# Redesigning an antibody Fv against a bacterial glutaredoxin domain-containing protein

Target sequence: MKIILYSTGCPKCKVLKHKLEEKGIAYTENNTVDEMLSLGIVQVPVLSVDGELLDFQTANQWVNQH

Starting Fv: VH: QVQLQESGPGLVKPSETLSLTCTVSGGSISSSSNSWGWIRQPPGKGLEWIGSIFGSGRTFYNPSLKSRVTISVDTSKNQFSLKMNSMTAADTAVYYCARVKILYESDTGHLVYAIFYYWGQGTLVTVSS VL: QSALTQPPSVSGAPGQRVAISCTGSSANIGAGNEVHWYQQLPRTAPKLLIYGNTNRASGVPDRFSGSQSGTSASLVITGLQPEDEADYFCQSADNIPNDAVFGTGTKVTVL

This is the structural model for those sequences.
């Protein structure tokens, strides 16, 4: 399972990062604006779970369940 | 390739409302990854962002203009529109529509970037009695 | 907060190097918000030149380059050519107020 956190360091970005770390979920943080642009990401944070892009609300639920 | 065409009146009387439409061809206005914007340029002067809209209807406005600007989208016509109330001589400018990429922070609504990828040719709007 | 500051004009002979500064604040460029550059040829619409501080848009020659440091950005044109005579605008996102903010513009004259 490949987990990527797309983040700018915003408040919700930090919340999601903390939850991932608290749960011990392995992830890569990506803050590269050009890559976010190429993927069609329009808001941050976004969590990628095996390539499926989850917005903050959905990602927060996903992390809580895993 | 996406093409953009502004349409609307070239002359508006003071205190009246400007209405402009941008017709998008060669691509869908409904794309979730793109937004659509209005920018103006007074003759011989710089560029001023007016606002932008996603196909979903979510809007972002220049705070200094927000009180008199409405941007809307008509997905069935593949168009988006600008309405600007209370026009004055200071609003005389070339008005451009553009294809925009916006990234924003979901919590605050802050823009991380807005990149104006493709521009229409522009339409001069003169505010005169 | 209203505009990014650029010199009103710069000039150079063909083949020379010119640099255009774009000065912002802690609320925009200094907050890490990226800088984009637009070229506006006489009597035409602006055209995207550089995005994301350093990336050239499609079809833009490599003699155009962008950079960012601190609260400022720079556009450099090397090997200046007559067709580079245009107005150049920088642009970024402003956090306070939340805005897409353009620079004041720089006219490049080729001597």
């Amino acid at each position: 399972m490949k987990i990527i956190l797309y983040s700018t360091g915003c408040p919700k970005c930090k919340v999601l990062k903390h939850k991932l770390e608290e749960k011990g979920i392995a992830y890569t943080e990506n803050n590269t604006v050009d890559e976010m642009l190429s993927l069609g990401i329009v808001q941050v944070p976004v969590l990628s779970v095996d390539g499926e892009l989850l917005d903050f609300q959905t990602a927060n639920q996903w992390v809580n369940q895993h | 390739q996406v093409q953009l065409q502004e349409s609307g009146p070239g002359l508006v009387k003071p205190s009246e409302t400007l209405s402009l439409t941008c017709t998008v061809s060669g691509g869908s206005i409904s794309s979730s990854s793109n937004s659509w914007g209005w920018i103006r340029q007074p003759p011989g002067k710089g560029l001023e962002w007016i606002g932008s809209i996603f196909g979903s209807g979510r809007t972002f406005y220049n705070p200094s203009l927000k009180s008199r600007v409405t941007i809307s989208v008509d997905t069935s016509k593949n168009q988006f529109s600008l309405k600007m109330n209370s026009m004055t001589a200071a609003d005389t400018a070339v008005y451009y529509c553009a294809r925009v990429k916006i990234l924003y922070e979901s919590d605050t609504g802050h823009l991380v970037y807005a990149i104006f990828y493709y521009w229409g040719q522009g339409t001069l709007v003169t505010v005169s009695s | 907060q209203s505009a990014l500051t650029q010199p009103p004009s710069v000039s150079g002979a063909p083949g020379q190097r010119v640099a255009i500064s774009c000065t912002g604040s802690s609320a925009n460029i200094g907050a890490g918000n990226e800088v984009h550059w637009y070229q506006q040829l006489p009597r035409t619409a602006p055209k995207l030149l550089i995005y994301g501080n350093t990336n050239r848009a499609s079809g833009v020659p490599d003699r155009f380059s962008g950079s960012q440091s601190g609260t400022s950005a720079s556009l450099v044109i090397t090997g200046l050519q007559p067709e580079d005579e245009a107005d150049y605008f920088c642009q970024s996102a402003d956090n306070i107020p939340n805005d897409a903010v353009f620079g004041t513009g720089t006219k490049v004259t080729v001597l």

Binder residues carry HC or LC for the heavy or light chain, numbered sequentially along each chain. Residues without a prefix belong to the target, a bacterial glutaredoxin domain-containing protein. All structures and binding effects here are computed, not measured.

The site has loop residues, including T8, C10 and I41 to V44, alongside helical residues K12, V33, D34 and L37. The starting Fv reaches it mainly through CDR-H3, with CDR-H2 touching V42 and the light chain meeting the V33 to L37 helix. Each step applies one or more swaps to the incumbent, the best design so far.

## Step 1: HC L103K

The HC L103K variant is predicted to engage the target far less strongly than the incumbent. The CDR-H3 leucine rests against I41, V42, Q43 and V44, and with lysine the model finds no reliable binding arrangement. This largely nonpolar patch probably cannot repay the cost of burying a charge. Leucine stays.

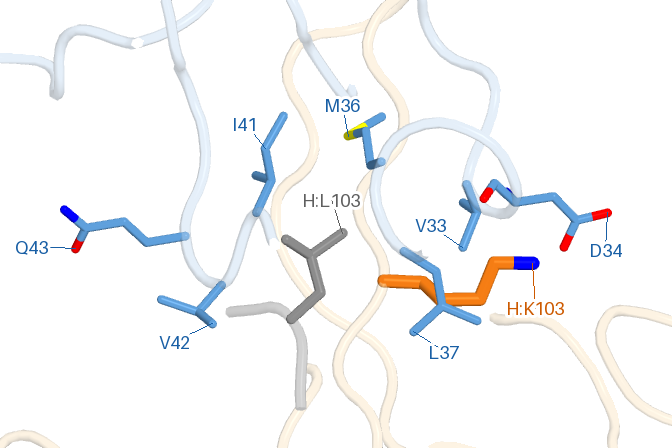
HC L103K overlaid on the incumbent's pose near V33, L37 and I41 to Q43, with the old side chain gray, the new one orange and target residues blue. Dashes in these pictures mark polar contacts in a single prediction; a bond that most other predictions lack is treated as absent in the text.

## Step 2: HC I115A

With HC I115A, predicted affinity falls sharply. This CDR-H3 isoleucine only grazes L37, yet the alanine variant has no dependable pose. So small a contact hardly explains the loss; the isoleucine may instead support the loop's shape. It is retained.

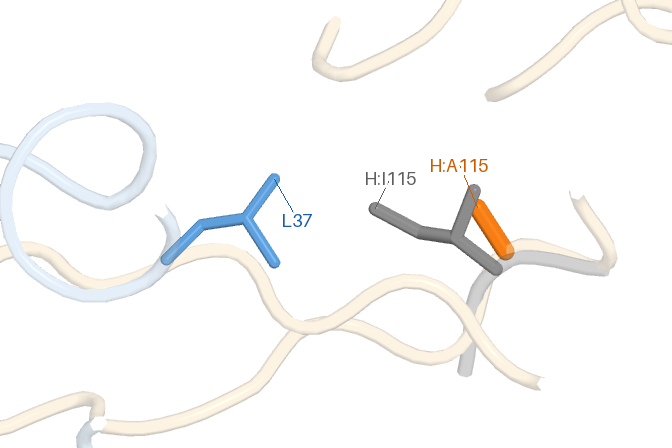
HC I115A overlaid on the incumbent's pose beside L37.

## Step 3: HC Y104T + LC E34D

Make HC Y104T + LC E34D, and modelled binding goes down. In CDR-H3, threonine keeps the backbone hydrogen bonds to V42 and V44, but loses tyrosine's packing on V42 and Q43 and its hydrogen bond to Q43, bonding to the V42 backbone instead. In CDR-L1, the shorter aspartate gives up V33 while staying near the like-charged D34. HC V112 also leaves T8. Either swap could be costly, and both are dropped.

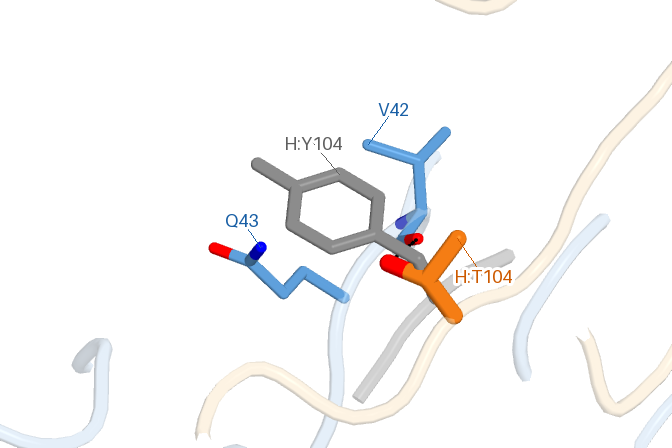
HC Y104T with V42 and Q43.

## Step 4: HC S33D + K101T + L103P + Y117V

HC S33D + K101T + L103P + Y117V is predicted to be unfavorable for binding. The Fv docks differently, with HC P103 on V33 instead of the I41 to V44 loop. HC 101 loses its packing on L37, while HC 33 in CDR-H1 and HC 117 in CDR-H3 lose faint contacts with G40/V42 and L37, respectively. Proline could distort CDR-H3, but no swap is isolated. The incumbent stands.

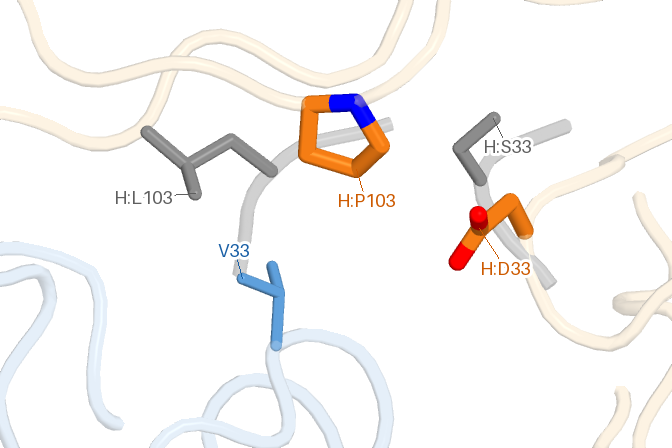
HC L103P and HC S33D near V33, with the old binder overlaid on the new pose.

## Step 5: HC L103T + V112I

The HC L103T + V112I variant is expected to hold the target far more weakly than the incumbent. The pose changes and neither CDR-H3 residue keeps a stable contact, so the packing on I41 to V44 and on T8 is gone. Threonine may be too small and polar to replace leucine, though HC V112I could contribute. Neither is kept.

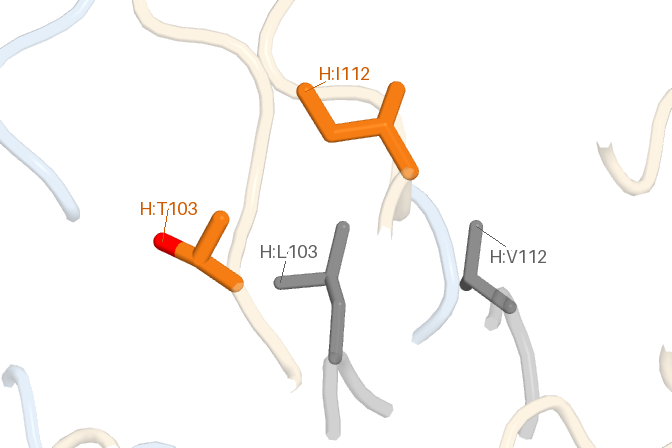
HC L103T and HC V112I, with the old binder overlaid on the new pose and no target residue close enough to draw.

## Step 6: HC S56N + V112L + LC N55K + A93V

With HC S56N + V112L + LC N55K + A93V, predicted affinity increases. In CDR-L2, asparagine's hydrogen bond to D34 gives way to a lysine that packs against it and forms a salt bridge. HC L112 only brushes T8 and V44, and HC L103 loses V44. HC 56 in CDR-H2 and LC 93 in CDR-L3 have no lasting contact before or after. Pairing with the acidic D34 is the most plausible gain, although it is not tested alone. All four swaps enter the new incumbent.

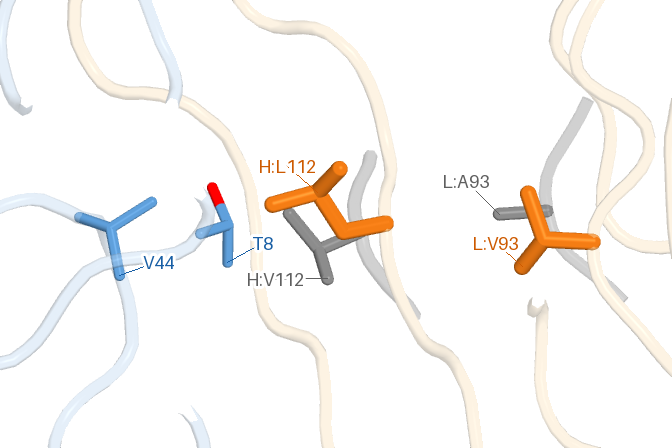
HC V112L and LC A93V, shown with T8 and V44.

## Step 7: HC F54Y + L103F + E105D + S106I

Introduce HC F54Y + L103F + E105D + S106I, and computed binding drops steeply. No trustworthy pose remains. The swaps hit the CDR-H2 contact with V42 and three CDR-H3 anchors: HC L103 on V33 and I41 to Q43, HC E105 on C10, and HC S106 on Q43 and the V44 backbone. Added bulk may crowd this stretch, but the cause is unresolved. The set is discarded.

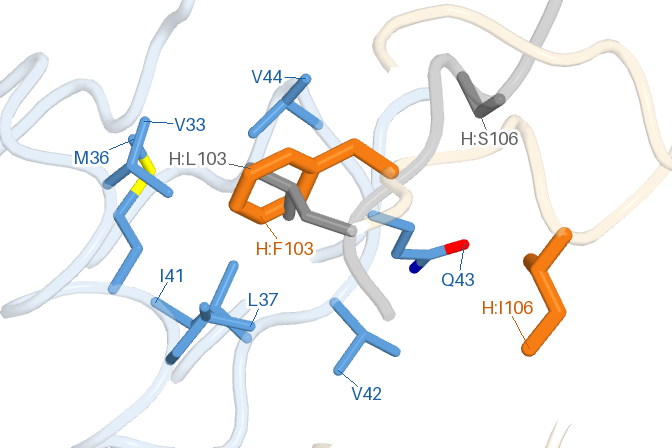
HC L103F and HC S106I with V33, M36, L37 and I41 to V44.

## Step 8: HC Y117Q

HC Y117Q is favorable for binding in the model. In the current complex, neither tyrosine nor glutamine at this CDR-H3 position touches the target consistently, so contacts do not explain the gain. Glutamine is carried forward.

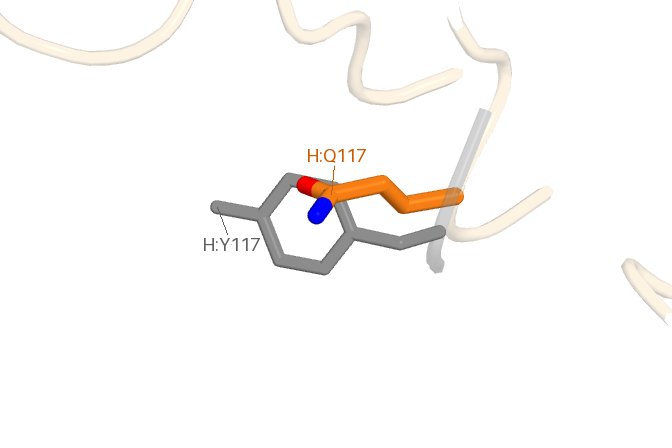
HC Y117Q, with no target residue close enough to draw.

## Step 9: HC S33H + S106L

The HC S33H + S106L variant is predicted to bind about as strongly as the incumbent. Histidine skims G40 and V42 as serine does. HC L106 keeps the backbone pairing with V44, trading serine's additional bond there and its Q43 contact for packing on K12 and F56. HC E105 gains T8 and V44 and HC I115 gains L37, while LC K55 loses packing on D34. Gains and losses may cancel. Both serines remain.

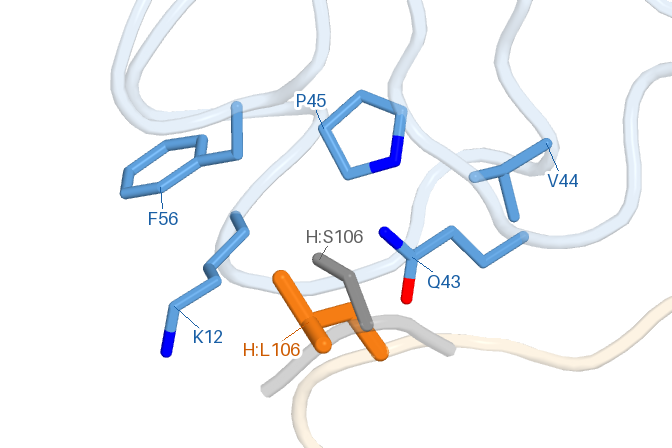
HC S106L with K12, Q43, V44, P45 and F56.

## Step 10: HC K101R + E105K

With HC K101R + E105K, predicted affinity decreases. Arginine turns a light touch on L37 into a hydrogen bond to its backbone, and lysine packs on C10 as glutamate does. The contacts show no obvious penalty, but reversing the charge near K12 could be unfavorable. Both CDR-H3 swaps are rejected.

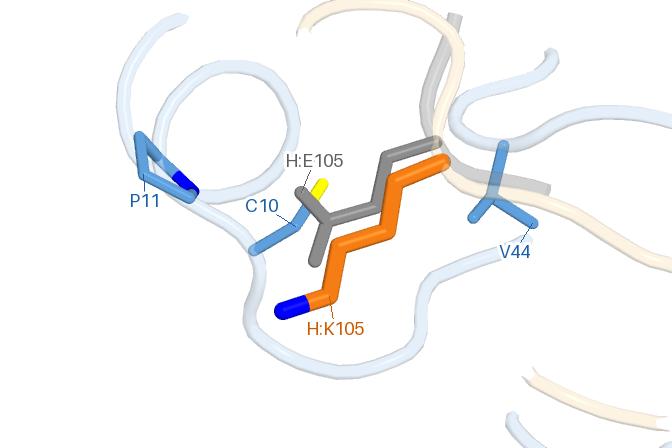
HC E105K with C10, P11 and V44.

## Step 11: HC V100T + D107G

Make HC V100T + D107G, and modelled binding rises substantially. HC 100 stays off the interface, while glycine at HC 107 exchanges aspartate's packing on K12 for glancing contact with K12 and Q43. HC E105 now packs on P11 and hydrogen-bonds to the K12 backbone, HC K101 packs on L37, and LC E34 is no longer close to D34. Packing of HC S106 on Q43 and HC L112 on T8 is lost. Glycine's flexibility may let CDR-H3 settle better, though threonine could also matter. The pair joins the incumbent.

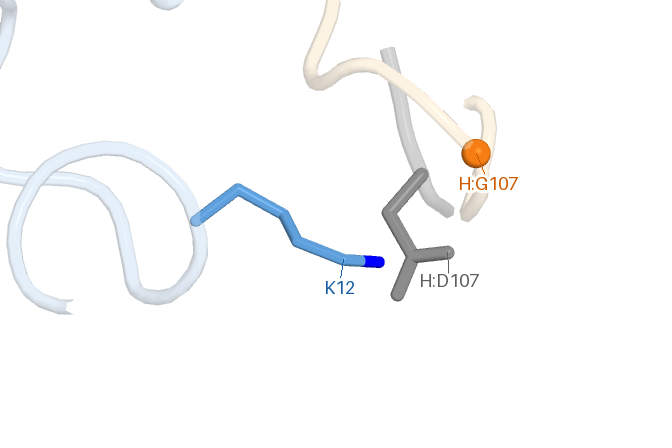
HC D107G beside K12.

## Step 12: LC P97L

LC P97L is predicted to be neutral for binding. This CDR-L3 position makes no persistent target contact with either side chain, which fits the result. Proline stays.

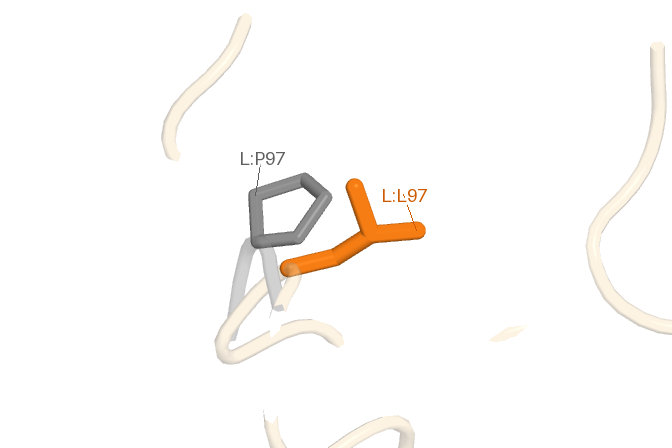
LC P97L, with no target residue close enough to draw.

## Step 13: HC S33I + S106T + G107R + LC Y51H

The HC S33I + S106T + G107R + LC Y51H variant is expected to bind about as well as the incumbent. HC I33 packs on G40, and HC R107 on K12 and F56. HC T106 keeps the Q43 hydrogen bond, F56 contact and V44 backbone pairing, adds packing on K12 and V44, and loses serine's extra bond to V44. In the framework, LC H51 barely reaches D34, which tyrosine packs against. The added packing brings no net benefit, and nothing is adopted.

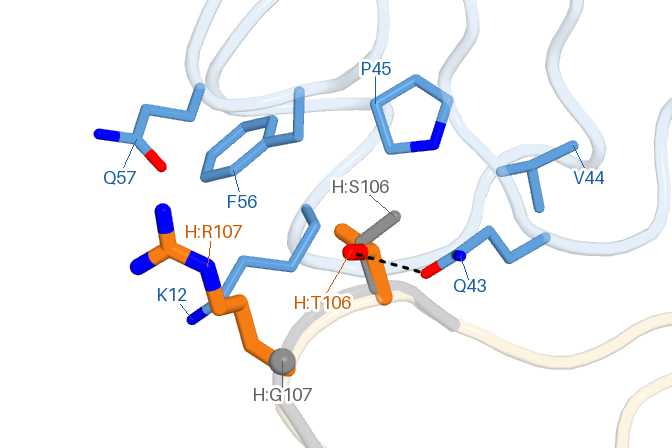
HC S106T and HC G107R with K12, Q43 to P45, F56 and Q57.

## Step 14: HC Y113D

With HC Y113D, computed affinity declines. Aspartate still meets V33 and L37, but a small charged group probably suits these hydrophobic side chains less well than an aromatic ring. HC E105 also loses P11 and K12, and new packing on G40, T8 and L37 elsewhere does not compensate. The CDR-H3 tyrosine is kept.

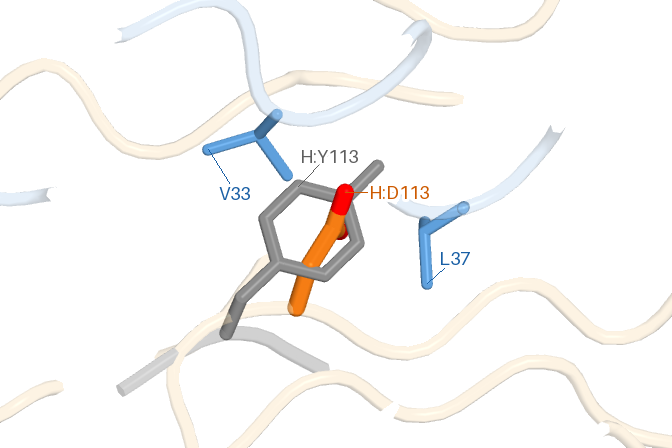
HC Y113D with V33 and L37.

## Step 15: HC Y104H

Make HC Y104H, and predicted binding holds roughly steady. Histidine preserves the backbone bonds to V42 and V44 and packs on Q43, although V42 packing and one HC S106 bond to V44 disappear. Taken with step 3, this suggests that a ring against Q43 may be enough. The incumbent is unchanged.

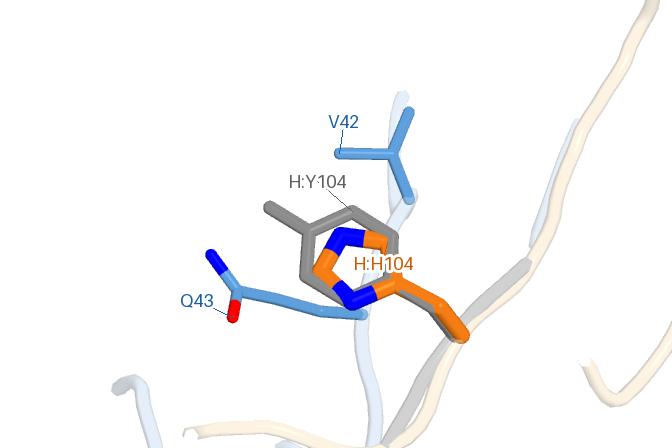
HC Y104H with V42 and Q43.

## The final design

The best design comes from step 11 and carries HC S56N + V100T + D107G + V112L + Y117Q and LC N55K + A93V. It is predicted to bind far better than the starting Fv, with a confidently modelled interface.

Final Fv: VH: QVQLQESGPGLVKPSETLSLTCTVSGGSISSSSNSWGWIRQPPGKGLEWIGSIFGNGRTFYNPSLKSRVTISVDTSKNQFSLKMNSMTAADTAVYYCARTKILYESGTGHLLYAIFQYWGQGTLVTVSS VL: QSALTQPPSVSGAPGQRVAISCTGSSANIGAGNEVHWYQQLPRTAPKLLIYGNTKRASGVPDRFSGSQSGTSASLVITGLQPEDEADYFCQSVDNIPNDAVFGTGTKVTVL

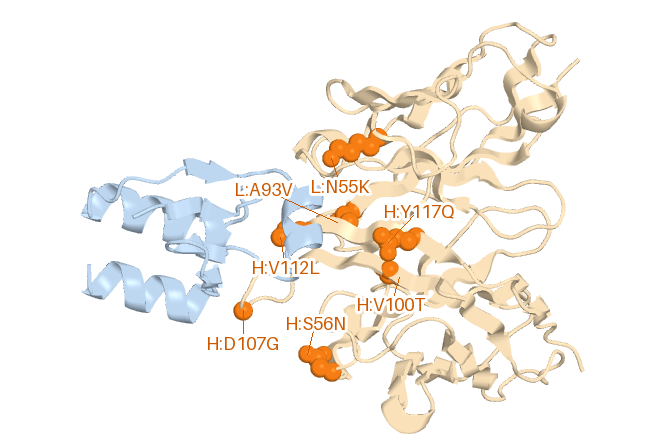
The final complex, with the target pale blue, the binder pale orange and side chains that differ from the start as orange spheres.

## What this target wants

The predictions favor a CDR-H3 that pairs its backbone with V42 and V44 through HC 104 and HC 106, surrounded by hydrophobic packing. That means leucine at HC 103 against V33, I41, V42 and V44, tyrosine at HC 113 over V33 and L37, and a ring, tyrosine or histidine, at HC 104. HC F54 on V42 and HC K101 on L37 complete this surface. HC 106 tolerates serine, threonine or leucine in the combinations tried.

Around that core, the favored designs have lysine at LC 55 facing D34, glutamate at HC 105 along C10 to K12, and glycine rather than aspartate at HC 107, although none of these is tested alone. Glutamine at HC 117 helps without a direct contact.

The predictions argue against lysine at HC 103, aspartate at HC 113 and trimming HC I115 to alanine. Every variant that replaces HC L103 fares worse, and extra contacts alone are no guarantee of better predicted binding.